# Designing a minibinder against a DUF1541 protein

The starting design is a helical, 90-residue minibinder set against the strands and loops of a DUF1541 domain-containing protein from Melissococcus plutonius. All structures and binding changes described here are computed, not measured.

Target sequence: MGKLKVGDQVILKADHMPGMKGAKASIIAAKLSNVYQITYTPTNGDSQVTHHKWIIQEEIRKAPKENYLLPSGYEFTCLATHMPHMYLSKAIIENGRFDIAYQVVYEPVNGGGKLMQHKWFIDEEFDMPK

Starting design: MSGEEIYEEMRKEVKSFYDLLSKLGLASKQTEEQLIELNAQELVNQFGAEYVRKVFKEVFGIDVKEEDEEKFMEVLEKMVGEIYVELIKN

Predicted starting complex, target first:
Amino acid sequence: MGKLKVGDQVILKADHMPGMKGAKASIIAAKLSNVYQITYTPTNGDSQVTHHKWIIQEEIRKAPKENYLLPSGYEFTCLATHMPHMYLSKAIIENGRFDIAYQVVYEPVNGGGKLMQHKWFIDEEFDMPK
Amino acid sequence: MSGEEIYEEMRKEVKSFYDLLSKLGLASKQTEEQLIELNAQELVNQFGAEYVRKVFKEVFGIDVKEEDEEKFMEVLEKMVGEIYVELIKN
């Protein structure tokens, strides 16, 4: 399952958002990068969010441009816009690895046919359609 | 690259991304607003927020503060919508 490309169709195993698990999805972007699970403090004062999967190296302000893997505990300003109030939040690396990060468009299970997008996934979060 | 040059590349990317979504069976009148949203997000993926803000300033004369994510996406979606009218719906 490791080499998916834009246009491929998958089933989402991940449960990051309502209706995501089991949803049909199409790959619309793939980026080779370091992917990180993080803790961040939403900019609106909401409670800290832990175990957020996944952000990529390019979404970490002032990160080294090389493929240098940032260590657990590294504090940074998050440039990701995946969730409300995430952009410019203060964040901390929990863990990371070099991998391909995917963005998808999907129809949430029982979502009335609305299209949603989400980034970033790794291929372990996908099943192949039957 | 100047804002104008970036903007021309963005127009090409908007068209290319729309064609992908159309090929995937995702393009219709019912999905158009969602497609504009997705295309706007894809532009940030491809160009980065700094280049997008450069286009806003240099091509459209609009300053968007780095911290104002809502305004950033509002302006970007409007820009993509205008590109849709110009390149896709005509």

The binder's first helix rests on target V6, G7 and I28. The following loop and second helix lie across target V105, L115, Q117 and K119, while binder E66 and E69 reach the area around target R61, Y87 and L88. Each candidate makes one substitution in the running best, initially this design.

## The flanks of the interface

Binder L20, in the first helix, rests against target V6. In which direction does L20W push binding?

Downward, the model predicts, and it finds no reliable placement for the candidate. Tryptophan is probably too bulky for the space leucine fills.

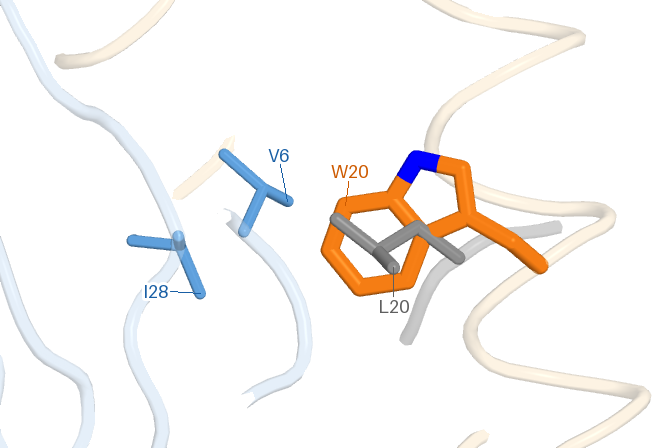
L20W is overlaid on the earlier pose near target V6 and I28, with the old side chain gray, the new one orange and target residues blue. These views use one predicted model apiece and draw its polar contacts as dashes; the description keeps to bonds found in a majority of the models.

Binder loop residue E66 forms a salt bridge with target R61 and touches target L88. What is the consequence of E66F?

Predicted binding is reduced, and the pose becomes uncertain. Phenylalanine cannot pair with arginine's charge as glutamate does, and its ring may fit poorly.

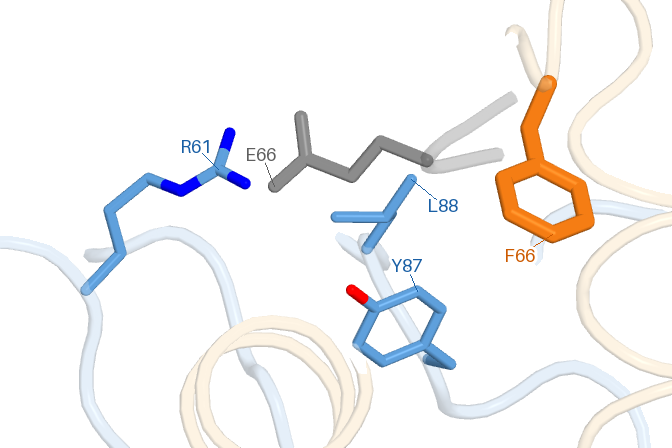
E66F is overlaid on the earlier pose near target R61, Y87 and L88.

Binder A49, in the third helix, makes no lasting target contact. How would you characterise the outcome of A49M?

Predicted binding improves, and A49M is carried forward. Methionine reaches target T81 and Y87, probably filling space that alanine leaves empty. Elsewhere, binder L38 meets target M116, binder E42 hydrogen-bonds to target Q103, and binder E69 bonds to the backbone of target H85.

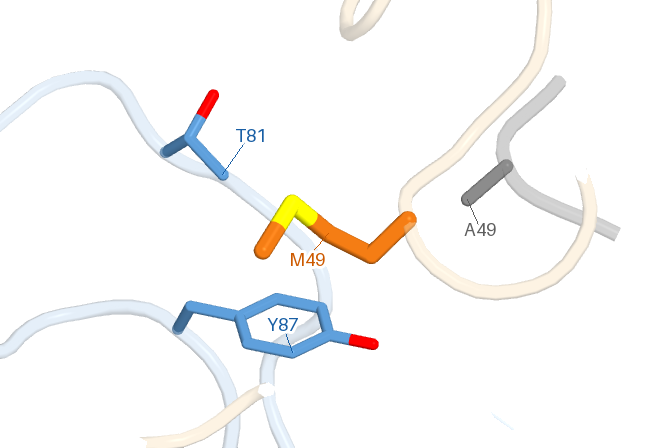
A49M is shown with target T81 and Y87.

## Around the target's G113–L115 loop

Binder Q34, in the second helix, touches target K114 and hydrogen-bonds to the backbone of target L115. Which way does Q34N move binding?

Sharply upward in the prediction, so Q34N joins the running best. Asparagine keeps those contacts, while binder Q30 gains backbone hydrogen bonds to target G113 and L115, and binder L21 replaces binder L26 against target V105. The shorter amide may let the surfaces settle closer.

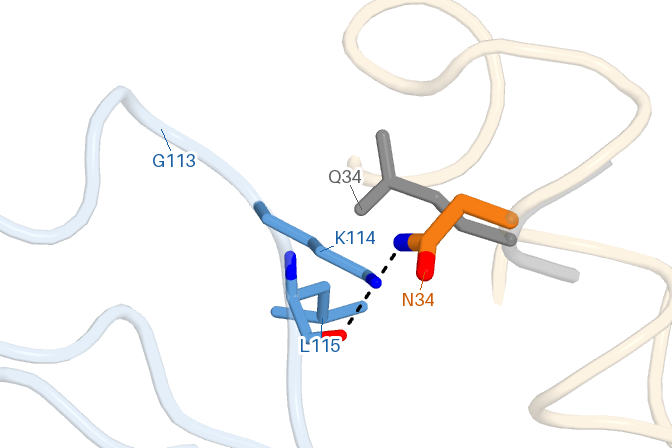
Q34N is shown with target G113, K114 and L115.

Besides making those backbone bonds, binder loop residue Q30 lies against target K114 and L115. What does Q30H mean for binding?

Predicted binding is greatly reduced, with no dependable pose. A rigid ring probably cannot reproduce the hydrogen bonds of glutamine's flexible amide.

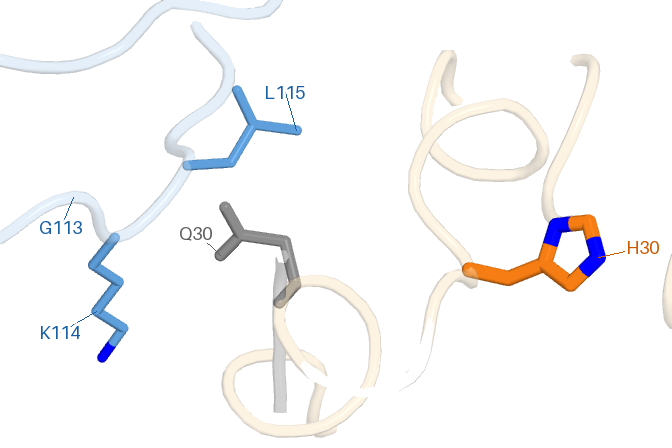
Q30H is overlaid on the earlier pose near target G113, K114 and L115.

Binder N34 touches target K114 and bonds to the backbone of target L115. How does N34R fare?

Modelled binding is impaired. Arginine keeps the backbone bond but puts positive charge beside target K114. Binder Q30 loses its hydrogen bonds and binder L21 leaves target V105, suggesting that repulsion and extra length disturb the neighbourhood.

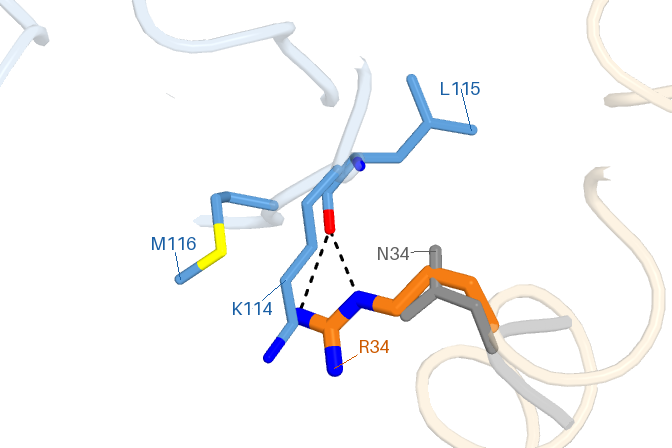
N34R is shown with target K114, L115 and M116.

## The binder's middle helices and the loop before them

Binder E50, in the third helix, only grazes target Y87. In which direction does E50Q push binding?

Steeply downward, by prediction, and the candidate cannot be placed with confidence. The negative charge may matter, though so faint a contact does not explain the loss.

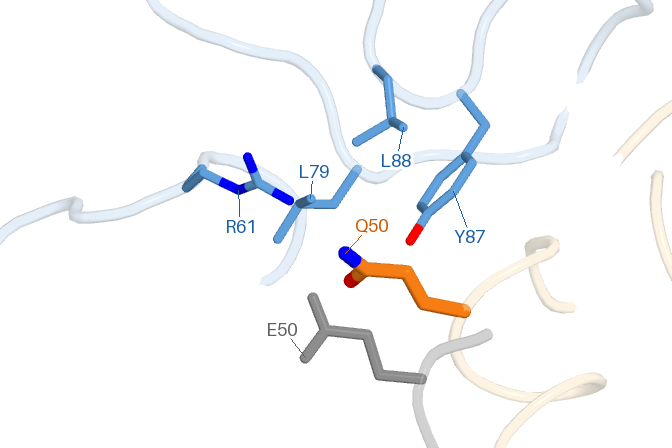
E50Q is overlaid on the earlier pose near target R61, L79, Y87 and L88.

Binder E42, in the second helix, hydrogen-bonds to target Q103. What is the consequence of E42N?

Computed binding is reduced, even though binder E66 regains its salt bridge with target R61. Asparagine merely brushes target Q103 and Q117, apparently too short to keep the bond.

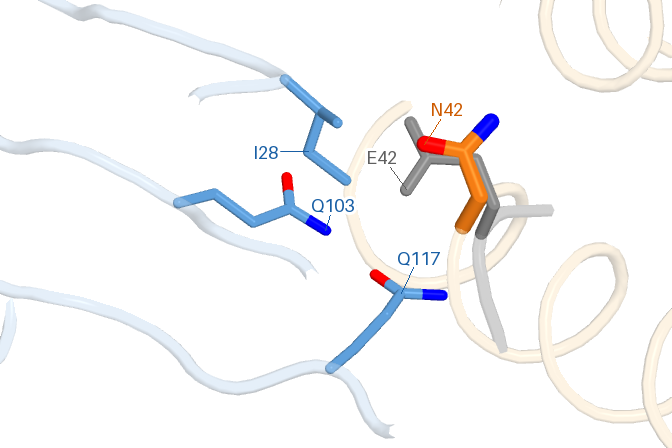
E42N is shown with target I28, Q103 and Q117.

Binder K29, in the loop after the first helix, has no persistent target contact. How would you describe the outcome of K29L?

Predicted binding is severely impaired, and no reliable pose emerges. Direct contacts offer no explanation, although leucine might reshape the loop carrying binder Q30.

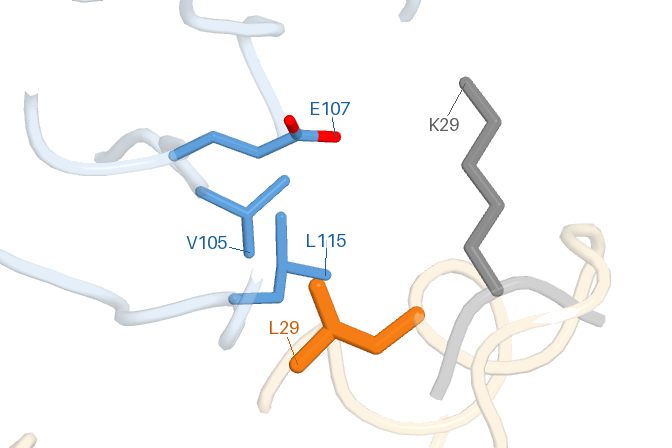
K29L is overlaid on the earlier pose near target V105, E107 and L115.

Binder E42 still bonds to target Q103 in the running best. Which way does E42Q move binding?

Upward, the model predicts, and E42Q is kept alongside A49M and Q34N. The bond persists, and binder L21 gains contact with target L115. Glutamine retains glutamate's reach and can both donate and accept hydrogen bonds, which may suit its amide partner.

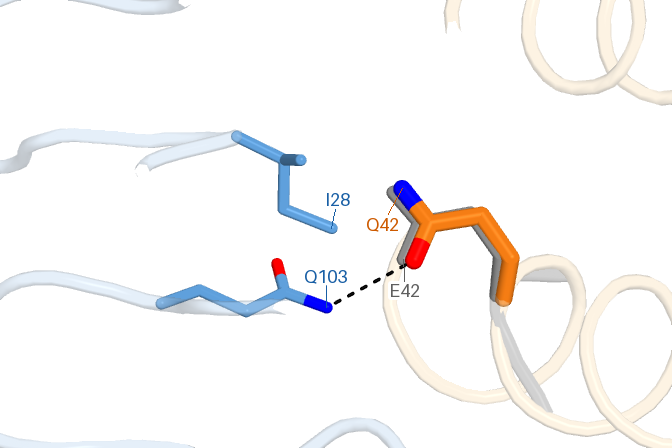
E42Q is shown with target I28 and Q103.

## The binder's third and fourth helices

Binder E77, in the fourth helix, lies away from the target. What does E77K mean for binding?

Predicted binding is essentially unaltered, and the running best stands. Lysine also makes no regular contact, which probably explains the tolerance. Binder E37 loses a salt bridge with target K114 at little apparent cost.

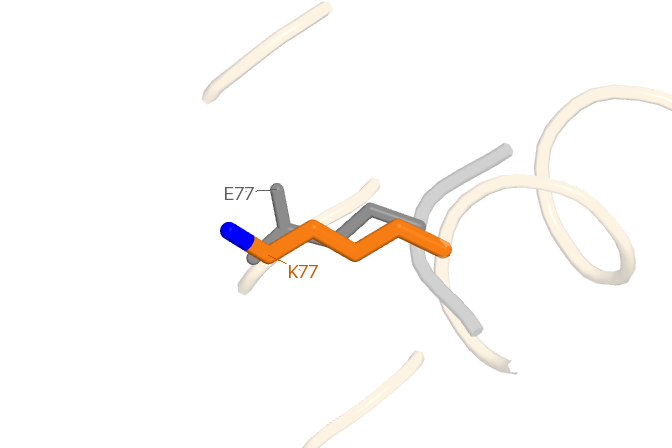
E77K is shown with no target residue near enough to draw.

Binder M49 lies against target T81 and Y87. How does M49L fare?

Modelled binding is about unchanged, so methionine stays. Leucine covers the same residues, while binder E66 and E67 pick up target Y87 and L88, respectively. Either sizeable hydrophobic side chain seems adequate.

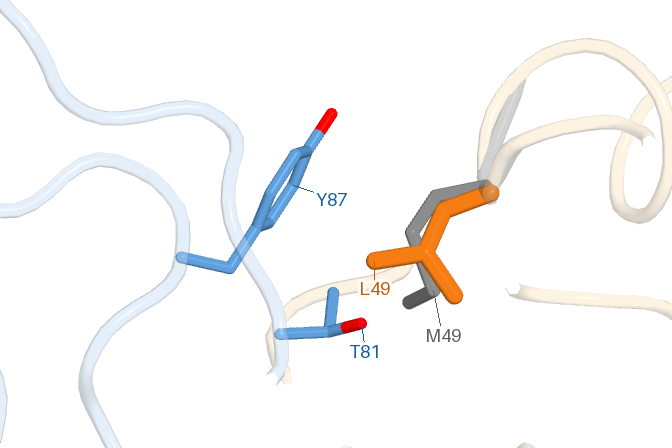
M49L is shown with target T81 and Y87.

Binder E69, in the fourth helix, hydrogen-bonds to the backbone of target H85. In which direction does E69R push binding?

Downward in the prediction. Arginine finds no stable partner, although binder E66 gains contact with target Y87. The backbone site probably needs a hydrogen-bond acceptor, which arginine's side chain cannot supply.

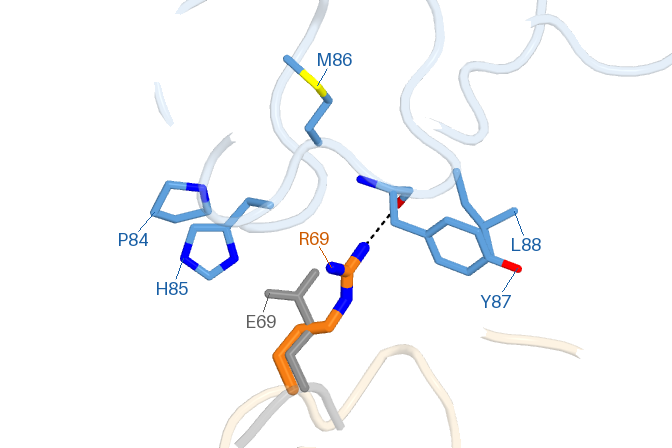
E69R is shown with target P84, H85, M86, Y87 and L88.

## Around target V105, L115 and Y87

Binder L21, in the first helix, nestles against target V105 and L115. What is the consequence of L21A?

Predicted binding is greatly reduced. Alanine reaches neither residue, and binder Q30 loses its backbone bonds and its contact with target K114. Leucine's bulk appears to brace the neighbouring polar contacts.

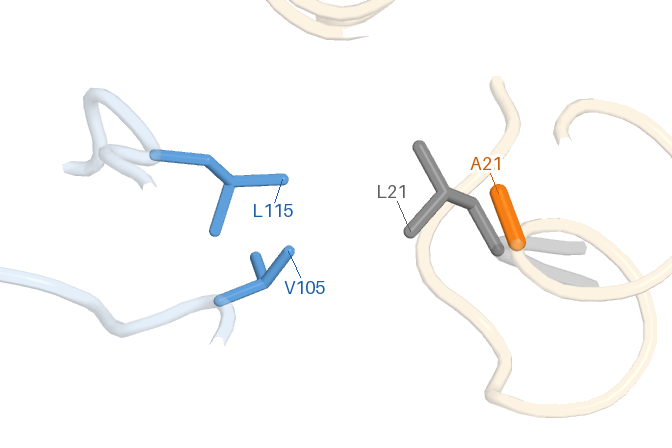
L21A is shown with target V105 and L115.

Binder E50 lightly brushes target Y87. How would you characterise the outcome of E50D?

Computed binding is severely impaired, although aspartate brushes the same tyrosine. Together with E50Q, this suggests that both length and charge matter, for reasons the contacts do not reveal.

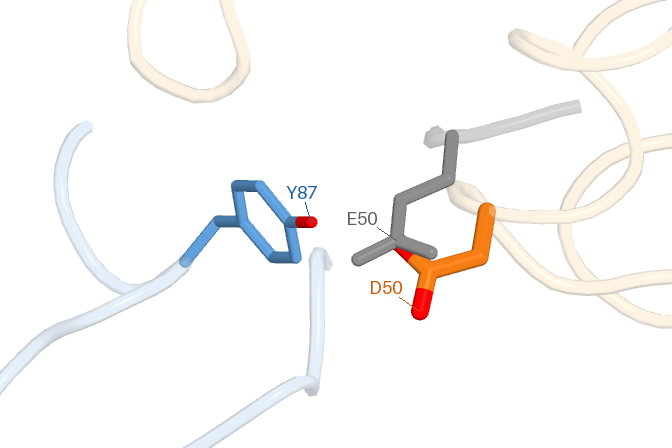
E50D is shown with target Y87.

Binder L21 spans target V105 and L115 in the running best. Which way does L21V move binding?

Downward, the model predicts. Valine only skims target L115. As with alanine, being hydrophobic seems insufficient without leucine's reach.

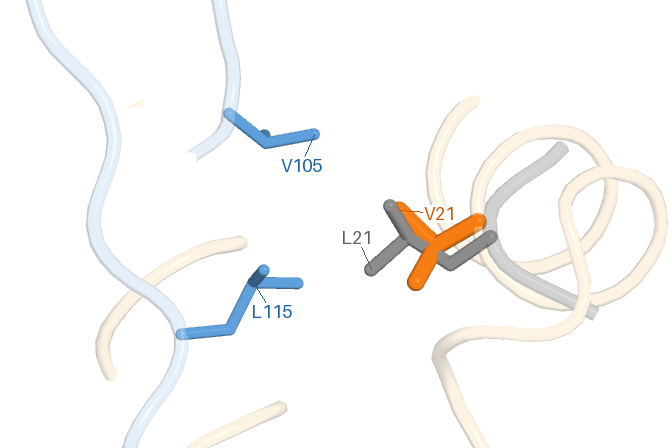
L21V is shown with target V105 and L115.

## The binder's first and second helices

Binder I6, early in the first helix, makes no sustained target contact. What does I6K mean for binding?

Predicted binding is reduced. Lysine also stays off the target, but binder E69 loses its bond to target H85, while binder E50 gains a salt bridge with target R61 and touches target L79. Altered packing within the binder might cause this shift.

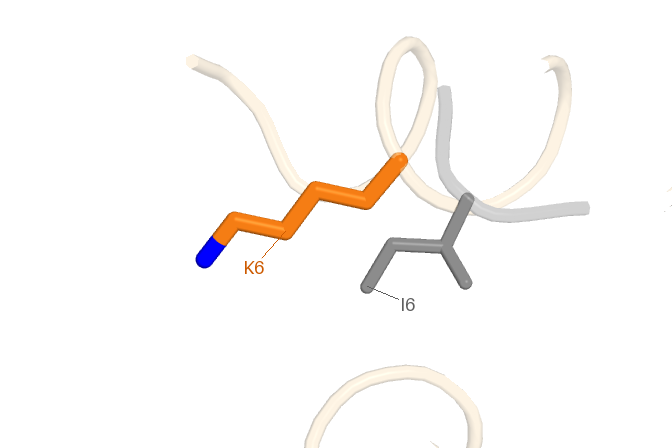
I6K is shown with no target residue near enough to draw.

Binder N34 rests on target K114 and bonds to the backbone of target L115. How does N34Q, a return to the starting residue, fare?

Modelled binding is severely impaired. Glutamine keeps those contacts, but binder E37, L38 and V44 lose theirs with target K114, M116 and T81, respectively. Gains by binder E66 and E69 do not compensate. Again, a longer side chain seems to disturb the wider fit.

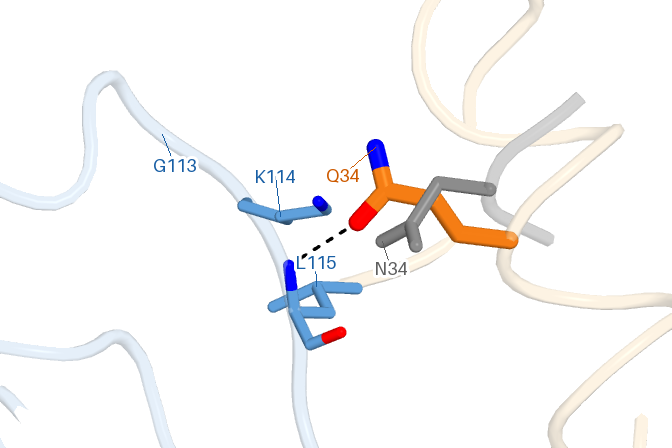
N34Q is shown with target G113, K114 and L115.

Binder F17, in the first helix, presses against target I28. In which direction does F17M push binding?

Steeply downward in the prediction. Methionine still touches target I28, but binder N34 loses its bond to the backbone of target L115. The rigid ring may position the binder in a way that a flexible chain cannot.

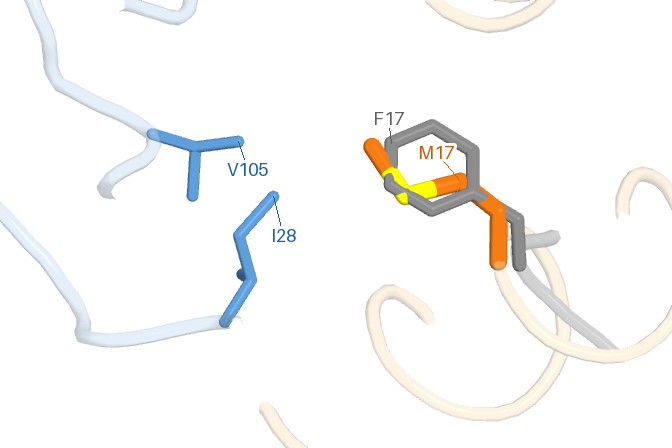
F17M is shown with target I28 and V105.

## The whole interface

The overall best design carries Q34N, E42Q and A49M. It is predicted to bind far better than the starting design, with a confidently modelled interface.

Final design: MSGEEIYEEMRKEVKSFYDLLSKLGLASKQTEENLIELNAQQLVNQFGMEYVRKVFKEVFGIDVKEEDEEKFMEVLEKMVGEIYVELIKN

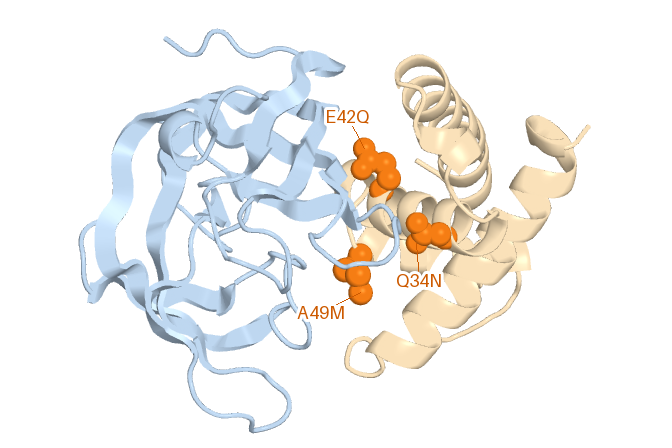
The final complex is shown with the target pale blue, the binder pale orange and the side chains that differ from the start as orange spheres.

The predictions favor substantial hydrophobic side chains on the binder's first helix: phenylalanine at 17 against target I28, leucine at 20 against target V6 and I28, and leucine at 21 against target V105 and L115. At binder position 49, methionine or leucine suits target T81 and Y87.

They also favor polar side chains of particular lengths: binder Q30 and the shorter N34 along the target's G113–L115 backbone, binder Q42 facing target Q103, and binder E69 at the backbone of target H85. Binder L38, Q41 and N45 engage the target between L115 and K119, though alternatives there are untested.

Finally, the predictions favor keeping binder E66 and, despite little direct contact, binder I6, K29 and E50. In the binder, they weigh against tryptophan at 20, shorter side chains at 21 or 42, longer ones at 34, histidine at 30, arginine at 69, and trading the ring at 17 for methionine.